The target is an SMI1 / KNR4 family protein from Flavobacteriaceae.

Target sequence: MNNEVLPTTYLGRELPKEYVNSIEKGETFPEWLTMFPHTEYEHSTEIEVWSKEYLLSYTYSKSFCNYAFFTRDDIDFSMLQTRDEDTLTPEELQSAFAIGAVNEGFVFINLHDGSLWIWYHDMFCEKVAENFSDFQNLLTKEPVDRDE

The starting design is a 92-residue minibinder: SLSNKERYKRLMDLADYVMSLMGKSVDEIASELEKVKGKAVATVEGSPVDAELVDKLFNYLINLLKTGKLSSDEVVRSVANHPKRVADKFKN

In silico complex, binder last:
């Protein structure tokens, strides 16, 4: 068991308390995220929400810098795209806190308002939940009936 | 000029072609993605879709492949997703 404590801030912004509490308790997370629940577009995507041990590991530090380094100079934020109903600024993306992975990108917390998003490697972002509690309610052990 | 239906079909065919590159060498994938970029840009030219943005996104992903910042499997999947997102602009 890792006795180190996660920082409660990132880039001068507080991490959501519900997220920090869940991680510090050593909670594990179901492997499927329900997208667009209660709509005709409802489907599941496979997800890994990272454990405390992974977040504190040397591997996370190197991998995060290599794959989802939102503050990197080589990211062209003018390419940022969202769905029409979503709003995300380059500054919000630059301060995003990555908490997990999906096949083609990363799950992150927008620290400005605590909402949960997916960033895809082609610079497309979409909101998946308004807060961490709602995000947790979308996690399931089995996929829902439809695929994307 | 191309119809929306023809643009949609061409972009979806390009996405399928990109997926067929899975497992090939970095050099072969990069070379083929340059060709796919040219076809994608040409397909959206003259439409409301920004052809310059399409070109920039392909160049960005090809660079991640060549510099090893993303695995070839991740690049192929990511590039295949981009034409699908663009194609949706032409569904109707």
């Amino acid at each position: 068991m890792n006795n180190e404590v996660l920082p409660t801030t990132y880039l001068g912004r507080e991490l959501p308390k519900e997220y920090v509490n869940s991680i510090e308790k050593g909670e594990t997370f179901p492997e499927w995220l329900t997208m667009f629940p209660h709509t005709e577009y409802e489907h599941s995507t496979e997800i890994e929400v990272w454990s405390k041990e992974y977040l504190l590991s040397y591997t996370y530090s190197k991998s995060f810098c290599n794959y989802a380094f939102f503050t990197r100079d080589d990211i062209d934020f003018s390419m940022l795209q969202t769905r029409d109903e979503d709003t995300l600024t380059p500054e919000e993306l630059q301060s995003a806190f990555a908490i997990g992975a999906v096949n083609e990108g990363f799950v992150f917390i927008n620290l400005h308002d605590g909402s949960l998003w997916i960033w895809y490697h082609d610079m497309f972002c979409e909101k998946v939940a308004e807060n961490f509690s709602d995000f947790q309610n979308l996690l399931t052990k089995e996929p829902v009936d439809r695929d994307e | 000029s191309l119809s929306n239906k023809e643009r949609y079909k061409r972009l979806m065919d390009l996405a399928d072609y990109v997926m067929s590159l899975m497992g090939k060498s970095v050099d072969e994938i990069a070379s083929e993605l340059e060709k796919v970029k040219g076809k994608a840009v040409a397909t959206v030219e003259g439409s409301p879709v920004d052809a310059e943005l399409v070109d920039k996104l392909f160049n960005y992903l090809i660079n991640l492949l060549k510099t090893g910042k993303l695995s070839s499997d991740e690049v192929v999947r990511s590039v295949a997703n981009h034409p699908k997102r663009v194609a949706d602009k032409f569904k109707n």

The site consists mostly of loops, with contributions from helix and strand. It combines the target's acidic Asp74, Asp76, Glu104 and Asp122 with packing surfaces on Met79, Tyr120, His121, Met123 and Phe124. The binder meets it with helix 3, helix 4 and the loop between them. All structures here are computed, and each verdict on binding is a prediction drawn from a modelled interface, with nothing measured.

## Design 1: Leu61Phe

Binder Leu61, on helix 3, rests against target Asp122, and Leu61Phe puts an aromatic ring in its place. The modelled interface deteriorates sharply relative to the start, and the binder can no longer be placed reliably. The ring may be too bulky or rigid for this spot. The starting design remains the incumbent, the best so far and the basis for the next substitution.

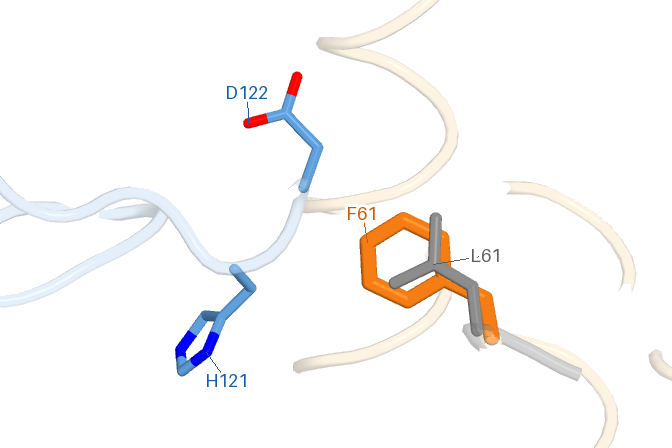
Leu61Phe is shown near target His121 and Asp122, with the old side chain gray, the new one orange and target residues blue. Each close-up shows one of several predicted models, with close polar atoms joined by dashes; the text goes by what most predictions agree on, which may be fewer bonds.

## Design 2: Leu61Lys

Leu61Lys replaces the same leucine, beside target Asp122, with a positive side chain. Again there is a large deterioration, and no dependable docking emerges. A nearby acid does not guarantee a salt bridge, and leucine's nonpolar shape probably matters more here than charge.

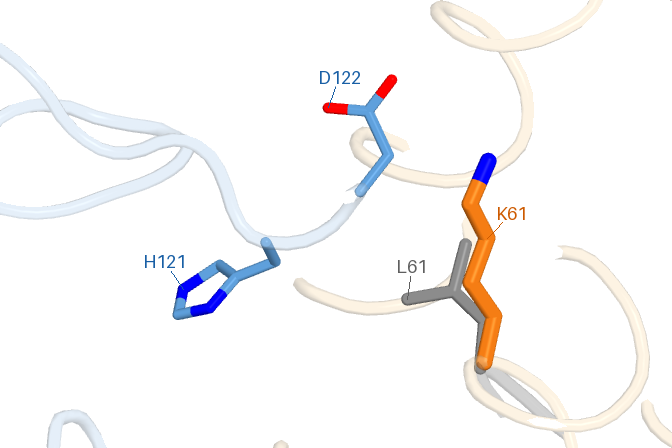
Leu61Lys is laid onto the earlier design's pose, beside target His121 and Asp122.

## Design 3: Pro83Asn

Pro83Asn changes a residue in binder helix 4 that has no lasting contact with the target. The modelled interface improves greatly, and this design becomes the incumbent.

Asn83 makes no lasting contact either, and binder Arg85 stops packing against target Asp122 while keeping their salt bridge, so the contacts do not explain the gain. Proline lacks the backbone NH needed for helical hydrogen bonding, and removing it plausibly steadies the helix that presents binder Arg77 and Arg85.

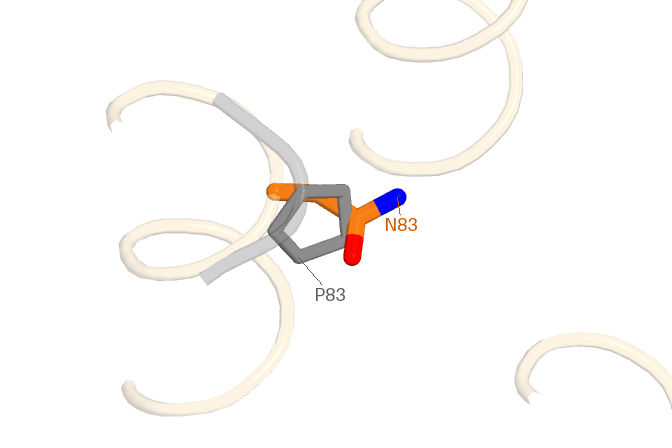
Pro83Asn is shown with no target residue close enough to draw.

## Design 4: Leu70Val

In the binder's connecting loop, Leu70 lies against target His121. Shortening it with Leu70Val makes the modelled interface deteriorate. Val70 still meets His121, and binder Leu61 now does too, so no simple loss of contact accounts for the result. The shorter, beta-branched valine may fit the histidine ring less snugly.

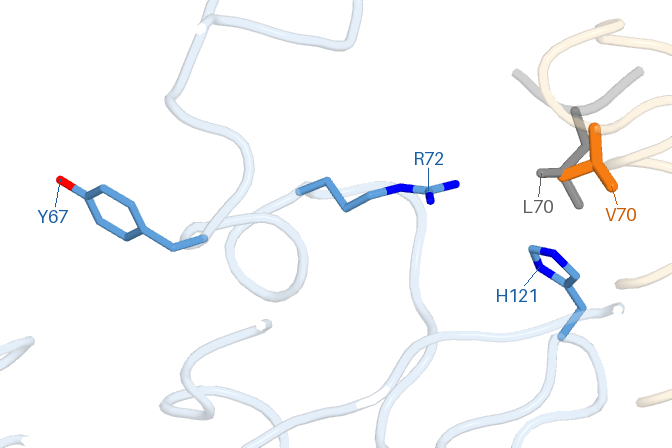
Leu70Val is shown with target Tyr67, Arg72 and His121.

## Design 5: Lys56Arg/Leu70Gly

Binder Lys56, on helix 3, forms a salt bridge with target Asp76 and leans on Met79, while binder Leu70 covers target His121. With Lys56Arg/Leu70Gly, the modelled interface deteriorates severely and the binder's position becomes uncertain. Arginine keeps the charge, whereas glycine removes a packing side chain and may loosen the loop. Glycine is thus the likelier cause, although this pair cannot separate them.

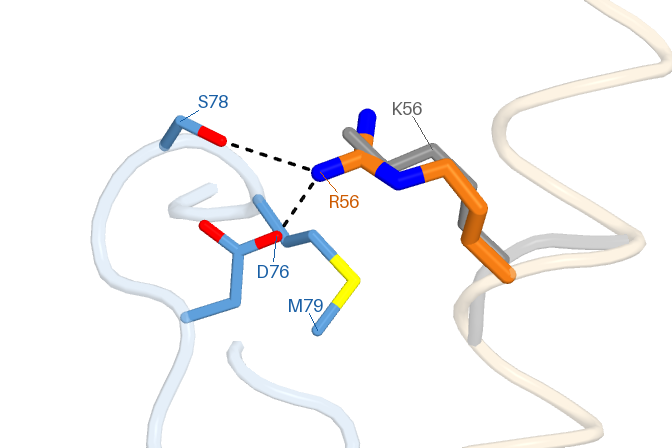
Lys56Arg is shown with target Asp76, Ser78 and Met79.

## Design 6: Leu53Val/Leu70Tyr

Leu53Val/Leu70Tyr trims the helix 3 leucine that contacts target Met79 and Gln81, and enlarges the loop leucine at target His121. The result is a far poorer modelled interface. Val53 only grazes its partners, Tyr70 stays against His121, and binder Lys69 comes close to the similarly charged target Arg72. Thinner packing and repulsion could both contribute.

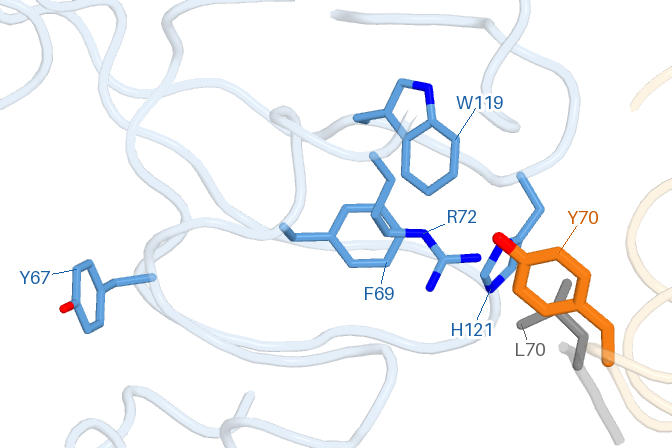
Leu70Tyr is shown among target Tyr67, Phe69, Arg72, Trp119 and His121.

## Design 7: Asn59Asp/Tyr60Ser

On binder helix 3, Asn59 has no persistent partner, while Tyr60 sits against target Met79 and Met123. Under Asn59Asp/Tyr60Ser the modelled interface deteriorates.

Asp59 finds no partner either, and Ser60 scarcely reaches Met79. Binder Leu61 gains contact with target His121 and binder His82 hydrogen-bonds to target Asp122, without making up the difference. Losing the ring over the methionines is the likely cost, though adding an acid near an acidic site may also hurt.

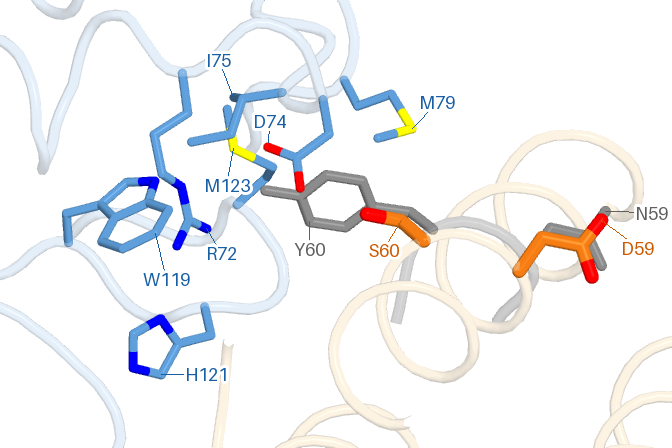
Asn59Asp/Tyr60Ser is shown with target Arg72, Asp74, Ile75, Met79, Trp119, His121 and Met123.

## Design 8: Leu70Phe/Arg85Glu

Binder Arg85, on helix 4, pairs with target Asp122 and lies along Tyr120 and Phe124. Leu70Phe/Arg85Glu reverses that charge and makes the loop residue at target His121 aromatic. The modelled interface deteriorates markedly, leaving no trustworthy arrangement of the complex. Glutamate would be expected to repel Asp122, but the phenylalanine's share is unknown.

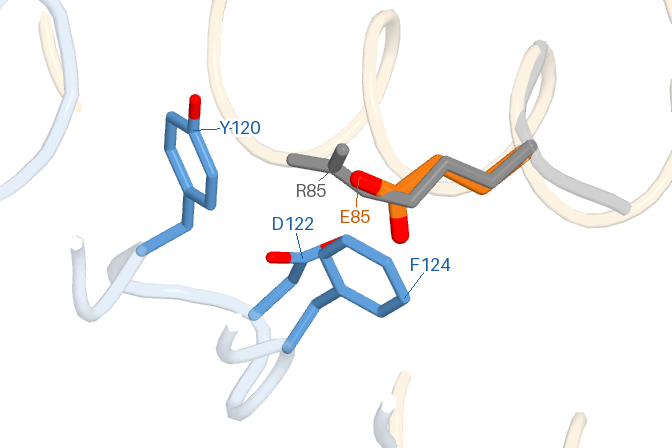
Arg85Glu is laid onto the earlier design's pose, with target Tyr120, Asp122 and Phe124.

## Design 9: Asn63Gly/Asn81Ser

Asn63Gly/Asn81Ser alters two lightly engaged binder residues: Asn63 on helix 3 brushes target Asp74, and Asn81 on helix 4 brushes target Glu104 and Asp122. The modelled interface comes out worse than the incumbent's.

Gly63 has no stable contact. Ser81 hydrogen-bonds to Glu104, but binder Arg77 loses its salt bridge to that acid, and binder Lys69 approaches target Arg72. Trading a charge pair for a neutral hydrogen bond may be unfavorable, and glycine may also weaken helix 3.

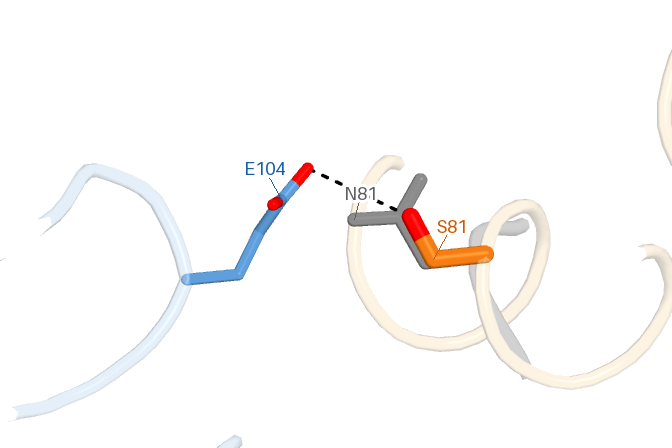
Asn81Ser is shown beside target Glu104.

## Design 10: Ser78His

The binder's own Ser78, on helix 4, makes glancing contact with target Glu104, His121 and Asp122. Ser78His brings a steep deterioration of the modelled interface, and no convincing placement survives. The serine probably occupies a tight space that cannot take a ring, so light contact need not mean spare room.

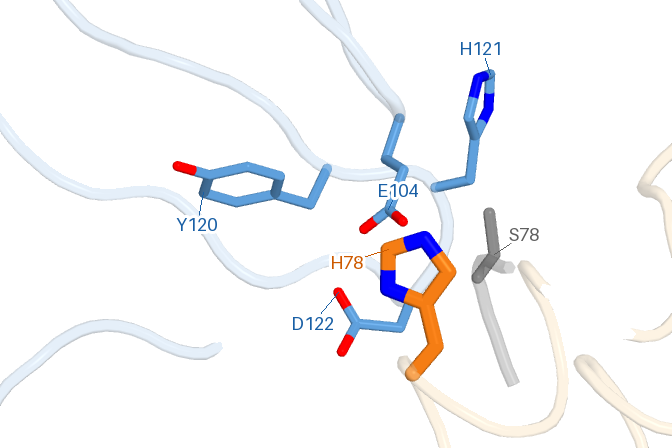
Ser78His is shown with target Glu104, Tyr120, His121 and Asp122.

## Design 11: Leu61Trp/Ser78Thr

Leu61Trp/Ser78Thr enlarges both the binder leucine against target Asp122 and the binder serine near target Glu104, His121 and Asp122. The modelled interface deteriorates heavily, with the docking unresolved. Both positions face the same target loop, so crowding is a reasonable inference, but whether threonine alone would fit is untested.

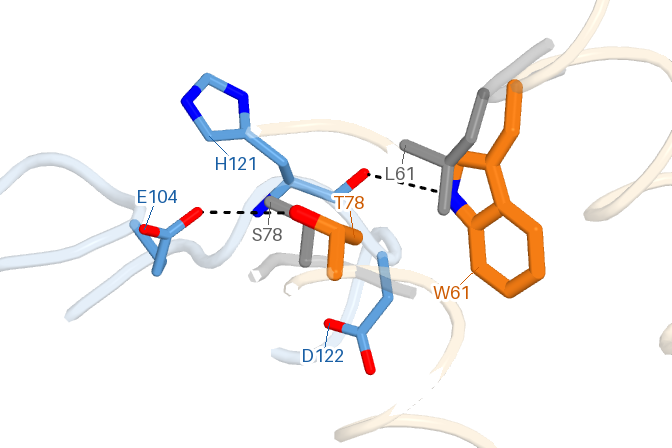
Leu61Trp/Ser78Thr is shown with target Glu104, His121 and Asp122.

## Design 12: Leu57Ala/Lys69Ile

In the incumbent, Leu57 on helix 3 presses on target Met79 and Asp122, while the binder's loop residue Lys69 skims target Tyr67, Arg72 and Asp74. Leu57Ala/Lys69Ile causes the modelled interface to deteriorate.

Ile69 settles against Asp74, but Ala57 hardly meets Met79, and binder Leu53 loses its packing with target Met79 and Gln81. This suggests that the two leucines work as one hydrophobic patch, although neither substitution is tested alone.

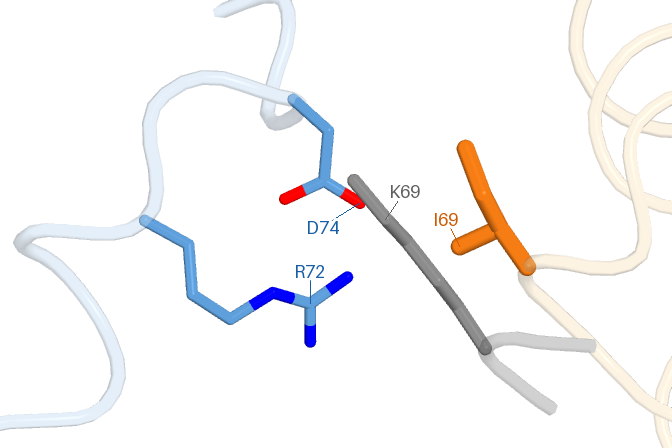
Lys69Ile is shown with target Arg72 and Asp74.

## Design 13: Ser78Gln/Arg85Tyr

Ser78Gln/Arg85Tyr lengthens the binder serine near target Glu104, His121 and Asp122, and replaces the arginine that bridges to Asp122 beside target Tyr120 and Phe124. A large deterioration follows, and the model cannot position the binder with confidence. Tyrosine might suit the aromatic neighbours but cannot supply the positive charge, and glutamine may crowd position 78. Either could be responsible.

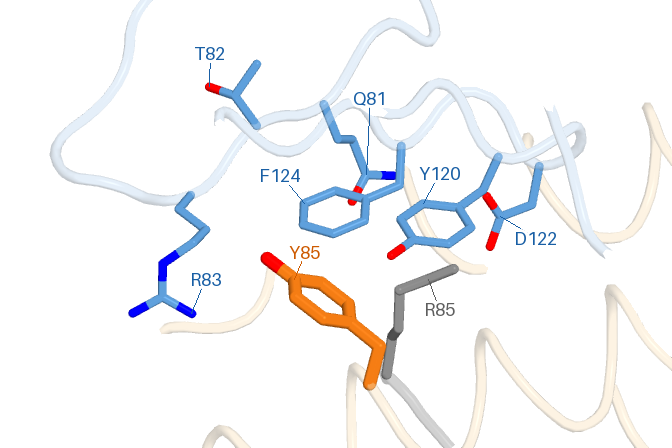
Arg85Tyr is shown with target Gln81, Thr82, Arg83, Tyr120, Asp122 and Phe124.

## Design 14: Arg77Tyr

Binder Arg77, on helix 4, lies against target Glu104 and forms a salt bridge with it. After Arg77Tyr, the modelled interface deteriorates greatly. Tyr77 holds no consistent contact, and a new hydrogen bond from binder Asn81 to Glu104 does not compensate. As in design 9, this acid seems better served by a charged partner than by a neutral donor.

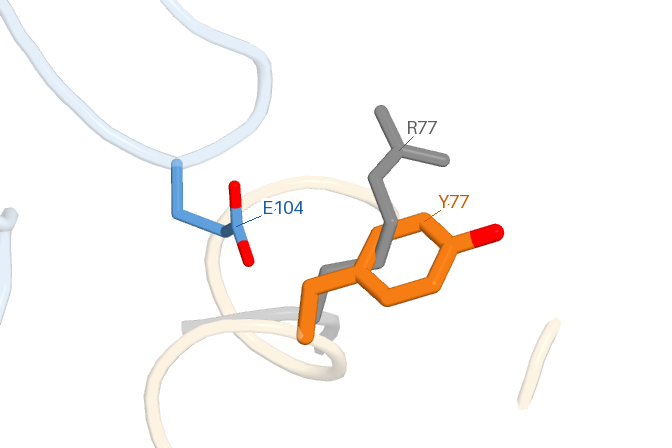
Arg77Tyr is shown near target Glu104.

## Design 15: Lys56Arg/Tyr60Trp

Lys56Arg/Tyr60Trp enlarges two residues on binder helix 3 while keeping their chemical character. Lys56 pairs with target Asp76 and touches Met79, and Tyr60 covers target Met79 and Met123. The modelled interface improves, and both substitutions join Pro83Asn in the incumbent.

Arg56 keeps the lysine's contacts and adds a hydrogen bond to target Ser78. Trp60 spans target Ile75 and Met79 and hydrogen-bonds to the backbone of target His121. Binder Leu61 also gains His121, while binder Lys69 packs against target Phe64, albeit near the positive Arg72.

The indole offers a broad nonpolar face together with an NH donor, and arginine can serve several acceptors at once, so either may underlie the gain. Arginine's presence here also points further toward Leu70Gly as the problem in design 5.

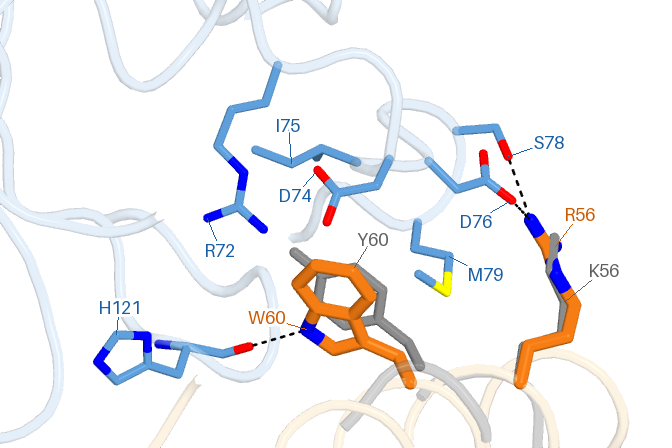
Lys56Arg/Tyr60Trp is shown with target Arg72, Asp74, Ile75, Asp76, Ser78, Met79 and His121.

## Design 16: Arg56Glu/Leu61Ala

Arg56Glu/Leu61Ala reverses the binder charge facing target Asp76, Ser78 and Met79, and cuts back the leucine on target His121 and Asp122. The modelled interface deteriorates drastically, with no reliable bound geometry. Repulsion from Asp76 and a gap left by alanine are both plausible causes.

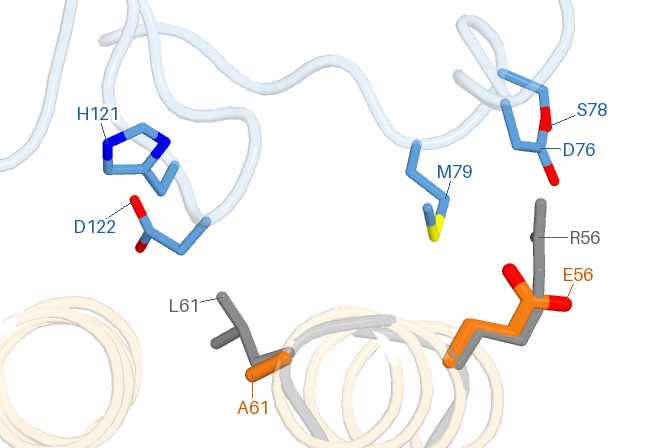
Arg56Glu/Leu61Ala is laid onto the earlier design's pose, with target Asp76, Ser78, Met79, His121 and Asp122.

## Design 17: Leu61Phe

Leu61Phe returns on the updated incumbent, where the leucine contacts both target His121 and Asp122. Here too the modelled interface deteriorates sharply.

This time the binder can be placed: Phe61 keeps both partners, and binder Ser78 gains a hydrogen bond to target Glu104. However, binder Lys69 and Leu70 both lose their packing against target Phe64. The ring may be accommodated only by displacing the neighbouring binder loop.

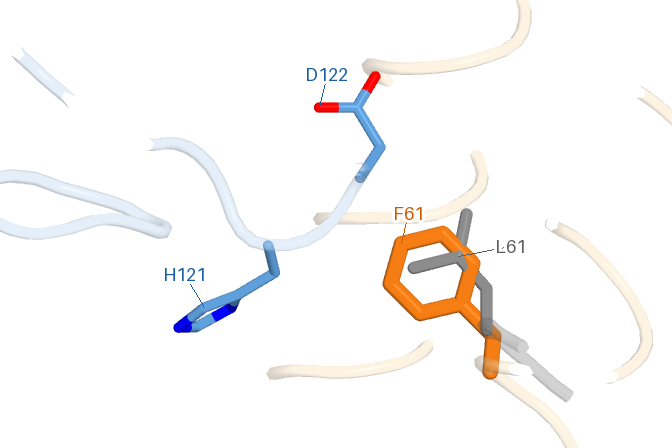
Leu61Phe is shown beside target His121 and Asp122.

## The resulting design

The best design overall is design 15, which carries Lys56Arg/Tyr60Trp/Pro83Asn. Its interface is confidently predicted and, in the model, much improved over the start.

Final sequence: SLSNKERYKRLMDLADYVMSLMGKSVDEIASELEKVKGKAVATVEGSPVDAELVDRLFNWLINLLKTGKLSSDEVVRSVANHNKRVADKFKN

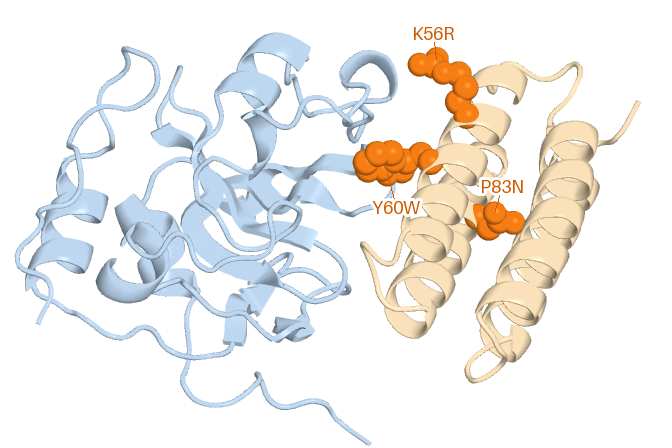
The whole final complex is shown with the target pale blue, the binder pale orange and the side chains that differ from the start as orange spheres.

## What this target wants

The predictions favor a hydrophobic face on binder helix 3, centred on target Met79: leucines at 53 and 57, and a large aromatic at 60, where tryptophan does best in company with Arg56. They also favor leucine at binder position 61, against target His121 and Asp122, and at 70, against target Phe64 and His121. Every design replacing either of these two leucines fares worse, which suggests that shape matters as well as hydrophobicity.

Around this patch, the preferred partners for the target's acids are long, positive side chains: binder Arg56 for Asp76, Arg77 for Glu104 and Arg85 for Asp122. The evidence is cleanest for Arg77, which is changed alone. Helix 4 also does best with a small serine at 78 and asparagine in place of proline at 83.

The predictions argue against removing or reversing those charges, shrinking the side chains around target Met79, and adding bulk at binder positions 61 or 78. Glycine at binder positions 63 or 70 also looks unfavorable, though it appears only in paired substitutions.